# Reshaping an antibody against a DUF3850 domain-containing protein

Our target is a DUF3850 domain-containing protein: MNLIDKLGGYDVVKAKSESDILYGEKIYLKRALLEYRRQNEIYEIGDLVVFKEEYSKDSVIHKIDSLRAGTKCLRHATDEEIEKGG

We start from this antibody Fv: VH: QVQLQESGPGLVKPSETLSLTCTVSGYSISLFVIWGWIRQPPGKGLEWIGSIADLEDPKYNPSLKTRVTISVDTSKNQFSLKLSSVTAADTAVYYCARFDFYDSSSGYLFSFVTAIWGQGTMVTVSS VL: QSALTQPPSASGSPGQSVTISCTGTSSDIGGYSYVSWYQQHPGKAPKLMIYEVSKRASGVPDRFSGSKSGNTASLTVSGLQAEDEADYYCSSYNKKVHTVFGGGTKLTVL

A model of the two together, with the target as the first chain:
Amino acid sequence: MNLIDKLGGYDVVKAKSESDILYGEKIYLKRALLEYRRQNEIYEIGDLVVFKEEYSKDSVIHKIDSLRAGTKCLRHATDEEIEKGG
Amino acid sequence: QVQLQESGPGLVKPSETLSLTCTVSGYSISLFVIWGWIRQPPGKGLEWIGSIADLEDPKYNPSLKTRVTISVDTSKNQFSLKLSSVTAADTAVYYCARFDFYDSSSGYLFSFVTAIWGQGTMVTVSS
Amino acid sequence: QSALTQPPSASGSPGQSVTISCTGTSSDIGGYSYVSWYQQHPGKAPKLMIYEVSKRASGVPDRFSGSKSGNTASLTVSGLQAEDEADYYCSSYNKKVHTVFGGGTKLTVL
């Protein structure tokens, strides 16, 4: 059972991560929330994504600013891609 | 092996801005790692200045908050400190640092520590 | 300004034990289990020794131990050796300030 499930689910943990908690705790919970989104193919405004290889051969990182067009062609950028910028 | 190295002017005039850069080697700066600055006036104790995780708002010591800016430049694998309107009281050894946190066995609690320190750089505020 | 109170000095002979105290409030030491201890030799950066009250950092010998009771944390150095002569700082989380340090303790090995 992952931390998100133990703490009452995604929305509960997200609300906690945005509350008045320890800075290190906020960063830790944001990591756990991102891993949950990555594992479950969940996307939010502000997420860093790339087009899936079958839709684009480049790995340019995009920041989601709208979910209106859907997310079928996207995947989450990996930590390595984010660190490299690209 | 992760190494941190401070750089910047060793002498700053009163009322000017102290500006330091920390260069990280052996590790790429990432979203969920906390970086920061700590200082130590000569012969005195340690004072936390502030911390930042990439793409997040920094956290600053309230006693310095109005004068301090910390930022990250991932393209150069660096983070920086700016301290404005300096006085002789700002004379100190300045350390850059990585703050690590450890998940406790309870799966929620964690420990937050200054695990990796730079060598330190002396900054003197003098006319 | 140090938010945590440490004795300014401590001493012991080789092979003895020395305990260094670190006293805070319910807003830091008493309220959290995020106590850490740092060793600093002259002219060098501090080195993490103890975290989470009582856990030793990698490569730190068993003779270093930590504990906490109420608002006071303690570092005990047993089997005292000459190389243990250094300044020792405690640190805790404080919600308002984030990281706070003690004023430091100079440990002398006689």
């Amino acid at each position: 059972m992952n931390l998100i499930d133990k703490l009452g689910g995604y929305d509960v943990v997200k609300a906690k991560s945005e509350s008045d908690i320890l800075y290190g705790e906020k960063i830790y919970l944001k990591r756990a929330l991102l891993e949950y989104r990555r594992q479950n193919e969940i996307y939010e405004i502000g997420d860093l994504v790339v087009f899936k290889e079958e839709y684009s051969k480049d790995s340019v990182i995009h920041k989601i600013d709208s979910l209106r067009a859907g997310t079928k062609c996207l995947r989450h950028a990996t930590d390595e891609e984010i660190e490299k910028g690209g | 092996q992760v190494q941190l190295q401070e750089s910047g002017p060793g002498l700053v005039k009163p009322s000017e801005t102290l500006s330091l850069t920390c260069t990280v080697s052996g590790y790429s700066i990432s979203l969920f790692v906390i970086w920061g600055w700590i200082r130590q006036p000569p012969g005195k104790g340690l004072e936390w200045i502030g911390s930042i995780a990439d793409l997040e708002d920094p956290k600053y010591n309230p006693s310095l908050k109005t004068r301090v800016t910390i930022s990250v430049d991932t393209s150069k694998n660096q983070f920086s400190l700016k301290l404005s309107s300096v006085t002789a009281a700002d004379t100190a050894v300045y350390y850059c640092a990585r703050f690590d946190f450890y998940d406790s066995s309870s799966g929620y609690l964690f420990s937050f520590v200054t695990a990796i320190w730079g060598q330190g750089t002396m900054v003197t505020v003098s006319s | 300004q140090s938010a945590l109170t440490q004795p300014p000095s401590a001493s012991g002979s080789p092979g003895q034990s020395v305990t260094i105290s670190c006293t805070g409030t319910s807003s830091d030491i008493g309220g959290y289990s995020y106590v850490s201890w740092y060793q600093q030799h002259p002219g060098k950066a501090p080195k993490l020794m103890i975290y989470e009250v009582s856990k030793r950092a990698s490569g730190v010998p068993d003779r270093f131990s930590g504990s906490k009771s109420g608002n006071t944390a303690s570092l005990t150095v047993s089997g005292l050796q000459a190389e243990d002569e250094a300044d020792y700082y405690c640190s805790s989380y404080n919600k308002k300030v984030h990281t706070v340090f003690g004023g430091g303790t100079k440990l002398t090995v006689l």

The site is largely helical. It offers nonpolar surface at L22, Y23, I27, Y28 and L34, with charges nearby at D20, K30, R31 and E83. Antibody residues carry HC or LC, for heavy or light chain, while bare names belong to the target. Numbering is sequential along each chain. All structures and binding outcomes here are computed predictions, with no experiment behind them.

## Mutant 1

We begin with HC I34→M/S51→R/D103→S and LC Y93→L, and predicted affinity decreases sharply. Originally, HC I34 rests against Y23 and I27, HC D103 hydrogen-bonds to Y28, and LC Y93 meets L22. A long arginine at HC 51 might crowd Y23, but the mutant cannot be placed reliably, so that remains a guess.

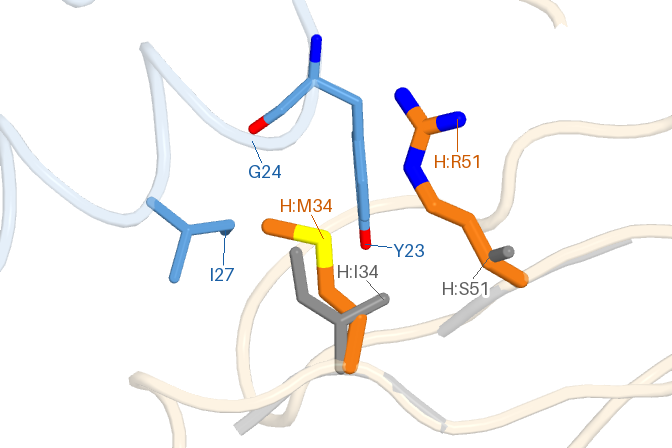
HC I34→M/S51→R overlaid on the earlier pose near Y23, G24 and I27, with old side chains gray, new ones orange and target residues blue. Throughout, dashed lines are the polar contacts of just the one model drawn; only those that persist from model to model count as bonds in the text.

## Mutant 2

With HC D57→E/F101→P/T114→F and LC H98→K, predicted affinity holds about level. HC E57 preserves a backbone hydrogen bond to Y23, while HC P101 trades the old ring's contact with Y28 for G24 and I27. Neither HC F114 nor LC K98 steadily engages the target. Gains and losses may cancel, and we keep the starting design.

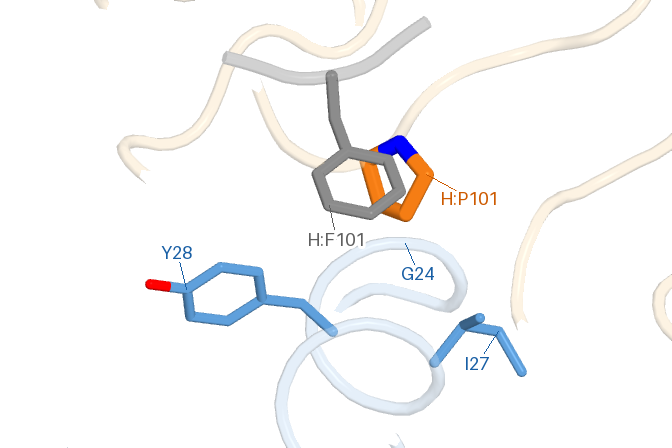
HC F101→P beside G24, I27 and Y28.

## Mutant 3

Next comes HC I34→D/P58→G/F101→S/Y108→F, which greatly decreases predicted affinity. No dependable pose emerges, so we reason from the old one. Aspartate at HC 34 would bring charge against Y23 and I27, HC 101 loses the ring facing Y28, and HC 108 loses the hydroxyl that probably bonds to K16.

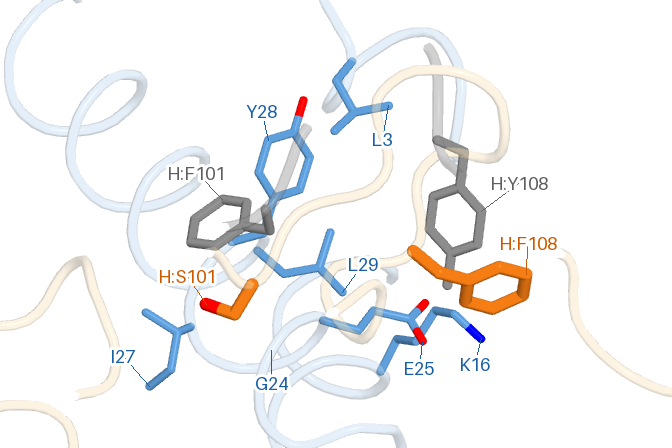
HC Y108→F/F101→S overlaid on the earlier pose, with L3, K16 and Y28 among the neighbors.

## Mutant 4

For HC I29→R/S30→D/D57→I/G107→K, predicted affinity decreases. HC S30 lies against E83, so an aspartate there could be repelled, and HC I57 might disturb the backbone hydrogen bond to Y23. The modelled complex is too uncertain to check either idea.

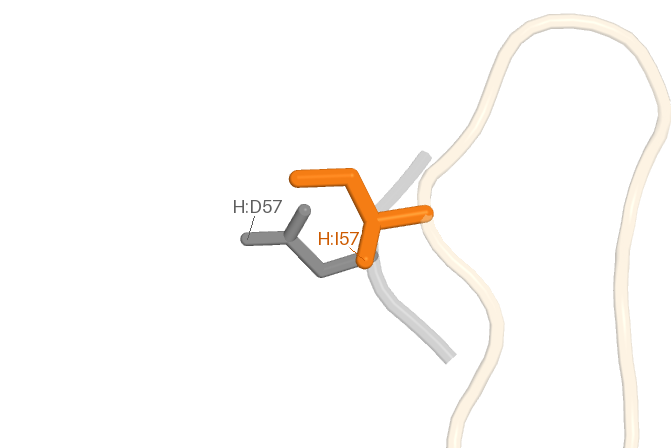
HC D57→I, with no target residue near enough to show.

## Mutant 5

Now take HC S30→P/L55→G/F101→Y with LC Y93→A. Predicted affinity increases, making this the best design so far.

The antibody shifts. HC 30 moves from E83 to D79, HC S28 hydrogen-bonds to E83, and HC L31 gains a backbone hydrogen bond to R31 and contact with L34. HC Y101 stays on Y28, while LC A93 only grazes L22 and HC A53 loses its bond to Y23. Better seating of the first heavy-chain loop may outweigh the losses, though we cannot credit any single replacement.

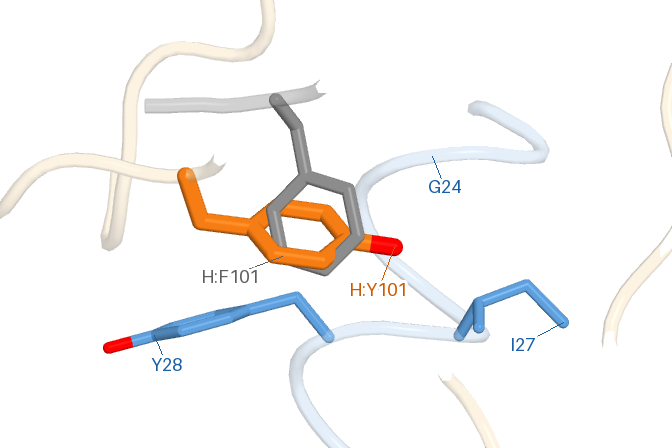
HC F101→Y alongside G24, I27 and Y28.

## Mutant 6

On that new background, HC F32→S with LC Y32→W/Y34→F/N94→L decreases predicted affinity steeply. The HC F32 ring lies across K30, R31 and L34, a surface serine is too small to cover. LC F34 also lacks the hydroxyl for the hydrogen bond to E25. Either loss could matter, but the mutant gives no trustworthy pose.

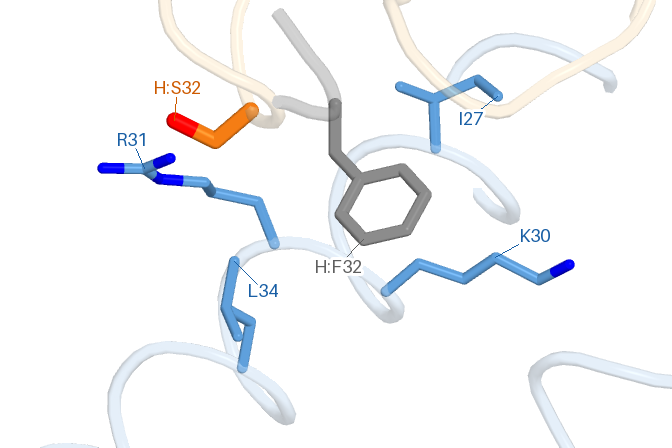
HC F32→S superimposed on the earlier pose by I27, K30, R31 and L34.

## Mutant 7

HC L31→A/S51→D/E56→S/F110→D brings a large decrease in predicted affinity. Its placement is unresolved, but consider what it removes: HC E56 forms salt bridges with K26 and K30, and HC L31 leans on L34. HC F110 sits against E25 and Y28, where aspartate would probably face a like charge.

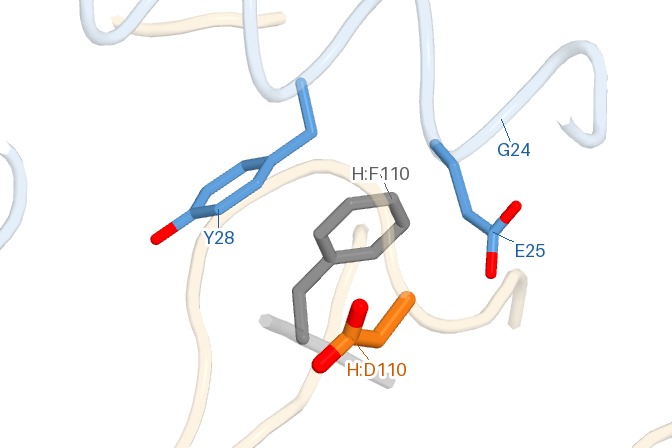
HC F110→D superimposed on the earlier pose by G24, E25 and Y28.

## Mutant 8

When we make HC D57→E/F99→E/Y102→F and LC H98→P, predicted affinity decreases. LC P98 keeps the contact with Y23, and HC 99 and HC 102 have no lasting target contact before or after. Elsewhere, HC E56 loses its salt bridge to K26, but the replaced residues' own contacts don't explain the result.

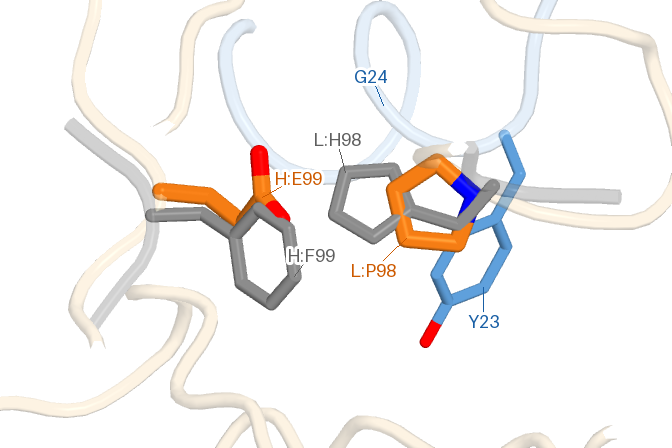
LC H98→P and HC F99→E, shown with Y23 and G24.

## Mutant 9

The next set, HC P30→H/E56→D/Y108→S/F110→K, decreases predicted affinity. HC D56 retains the salt bridges to K26 and K30, and HC H30 even adds a hydrogen bond to R31. But HC K110 gives up the ring's packing against E25 and Y28 without pairing with E25. That lost aromatic surface is a plausible cost.

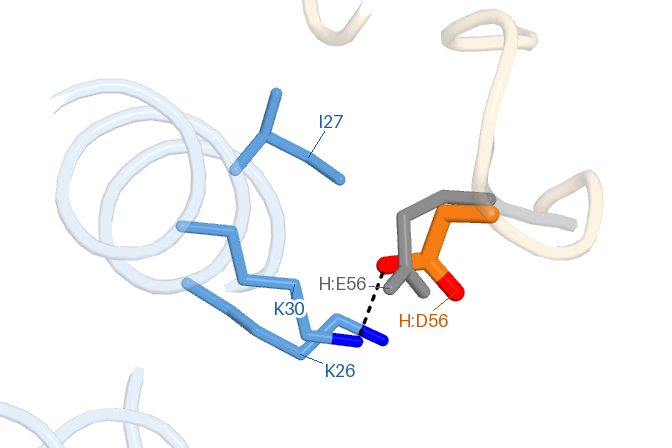
HC E56→D facing K26, I27 and K30.

## Mutant 10

With HC S28→G/P30→V/Y101→N and LC H98→P, predicted affinity increases, and all four replacements join the best design so far.

HC V30 reaches R31 as well as D79. HC G28 surrenders the hydrogen bond to E83, but framework residues HC T74 and HC S75 now bond to that residue's backbone. Perhaps glycine lets the framework approach. HC N101 still meets Y28, and LC P98 still meets Y23. The gain comes despite losing the links from HC E56 to K26 and from LC Y34 to E25.

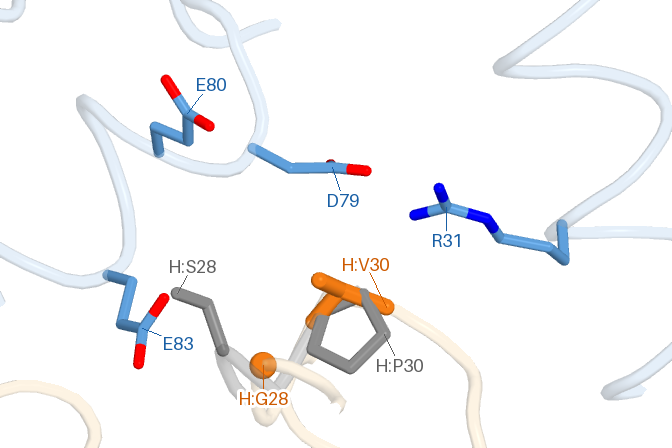
HC P30→V/S28→G near R31, D79, E80 and E83.

## Mutant 11

From there we try HC F32→K/K59→I/G107→N and LC Y34→S, and predicted affinity decreases sharply. HC K32 touches R31 but no longer K30 or L34. Its neighbors loosen too: HC V30 leaves R31 and D79, and HC L31 loses its backbone bond. A positive charge probably suits this basic patch poorly.

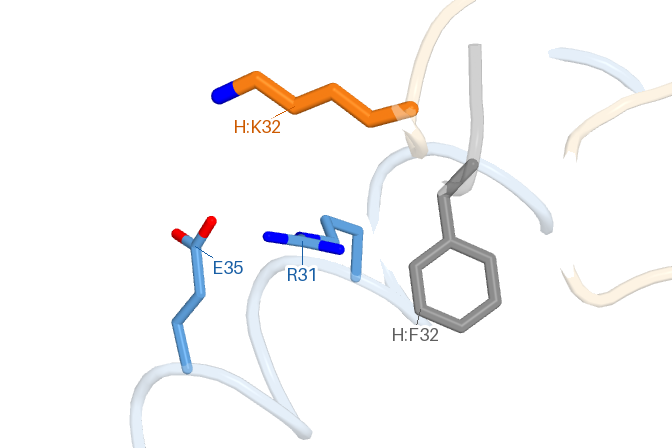
HC F32→K near R31 and E35, with the earlier antibody overlaid on the new pose.

## Mutant 12

HC F110→Y/F112→T with LC Y32→L/V97→Y leaves predicted affinity essentially unchanged. HC Y110 keeps E25 and Y28 and exchanges G24 for L29, suggesting that either aromatic ring can serve. HC T112 merely brushes G24, as LC L32 does L22, at no clear net cost. We stay with mutant 10.

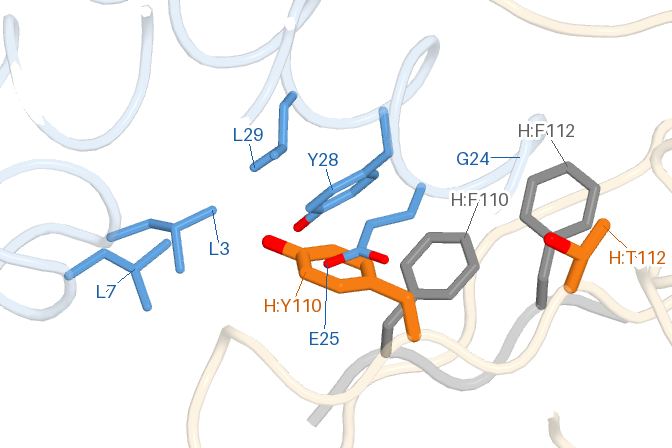
HC F110→Y/F112→T with surroundings that include G24, E25, Y28 and L29.

## Mutant 13

After HC G28→S/F99→E/G107→S and LC Y32→S, we see predicted affinity decrease. HC S28 recovers its hydrogen bond to E83, but LC S32 lets go of L22 and HC F110 slips off G24. Both mutants carrying HC F99→E fare worse, so that charge might unsettle the antibody's own loop, although it is never tested alone.

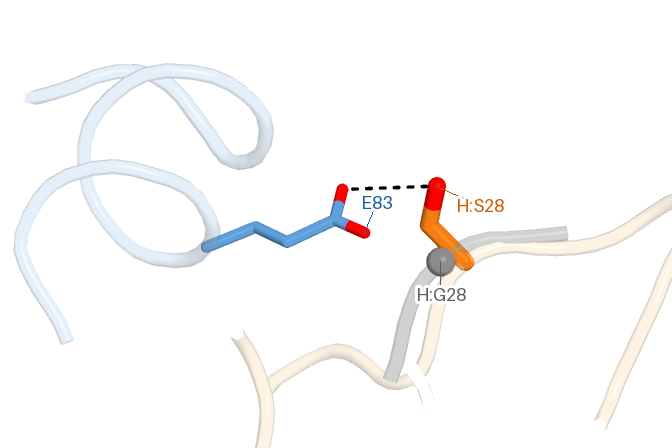
HC G28→S next to E83.

## Mutant 14

Here we have HC V30→F/S105→W/G107→L and LC Y32→M, for which predicted affinity decreases. HC W105 gains packing and a backbone hydrogen bond at K6. However, HC F30 loses R31, LC M32 loses L22, and HC I34 parts from Y23. A new contact at the edge apparently fails to repay those losses.

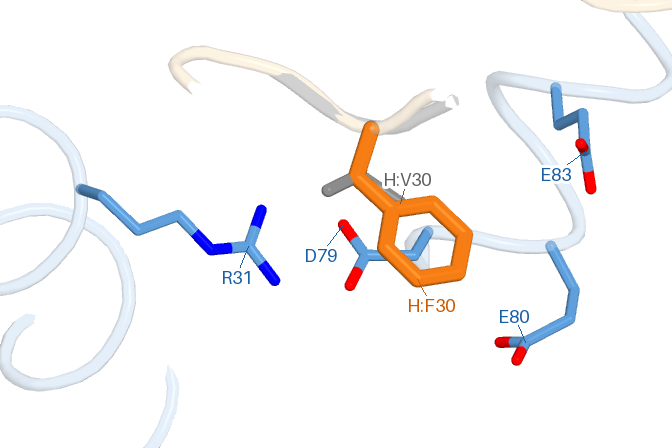
HC V30→F amid R31, D79, E80 and E83.

## Mutant 15

With HC I29→V/F32→L/Y108→L/F112→L, predicted affinity decreases greatly. HC L32 and HC L112 keep their partners, but HC L108 no longer reaches L7, HC V30 loses R31, and HC I34 loses Y23. Leucines may fill these spaces less well than rings, though the contacts only partly explain so large a drop.

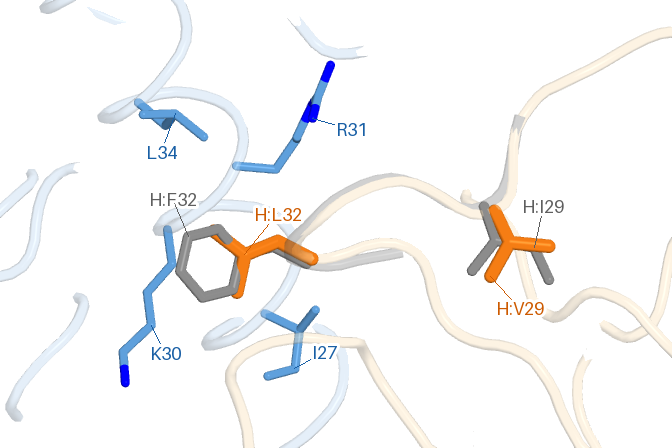
HC F32→L/I29→V beside I27, K30, R31 and L34.

## What this target wants

The best design overall is mutant 10, which builds on mutant 5: VH: QVQLQESGPGLVKPSETLSLTCTVSGYGIVLFVIWGWIRQPPGKGLEWIGSIADGEDPKYNPSLKTRVTISVDTSKNQFSLKLSSVTAADTAVYYCARFDNYDSSSGYLFSFVTAIWGQGTMVTVSS VL: QSALTQPPSASGSPGQSVTISCTGTSSDIGGYSYVSWYQQHPGKAPKLMIYEVSKRASGVPDRFSGSKSGNTASLTVSGLQAEDEADYYCSSANKKVPTVFGGGTKLTVL

It differs from the start by HC S28→G/S30→V/L55→G/F101→N and LC Y93→A/H98→P. Its predicted affinity is much higher, with moderate confidence in the modelled interface.

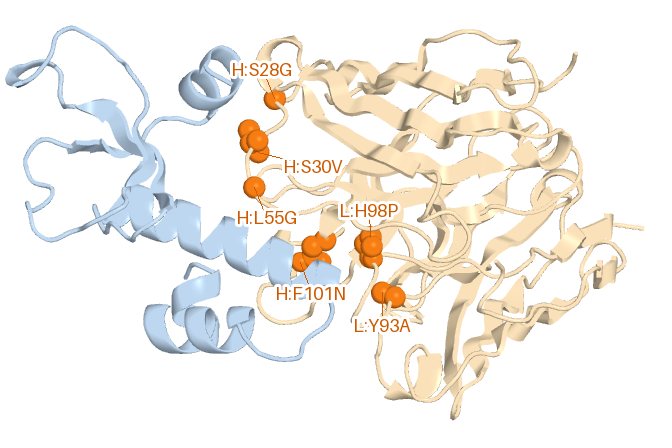
The final complex, with the target pale blue, the antibody pale orange and changed side chains as orange spheres.

Because replacements always come in groups, our lessons are inferences. The predictions favor phenylalanine at HC 32, across K30, R31 and L34, since every mutant replacing it fares far worse. Beside it, they favor leucine at HC 31, a compact nonpolar residue at HC 30, and glycine at HC 28, with the framework bonding to the backbone of E83.

They also favor isoleucine at HC 34 against Y23 and I27, an acid at HC 56 for K30, and an aromatic ring at HC 110 over E25 and Y28. LC Y32 and LC Y34 cover L22, while LC K95 pairs with D20. HC 101 needs no ring.

The modelled results argue against charge at HC 32, 34, 99 or 110, bulky rings at HC 30, and replacing HC G107. They also warn that an added hydrogen bond may not make up for lost packing.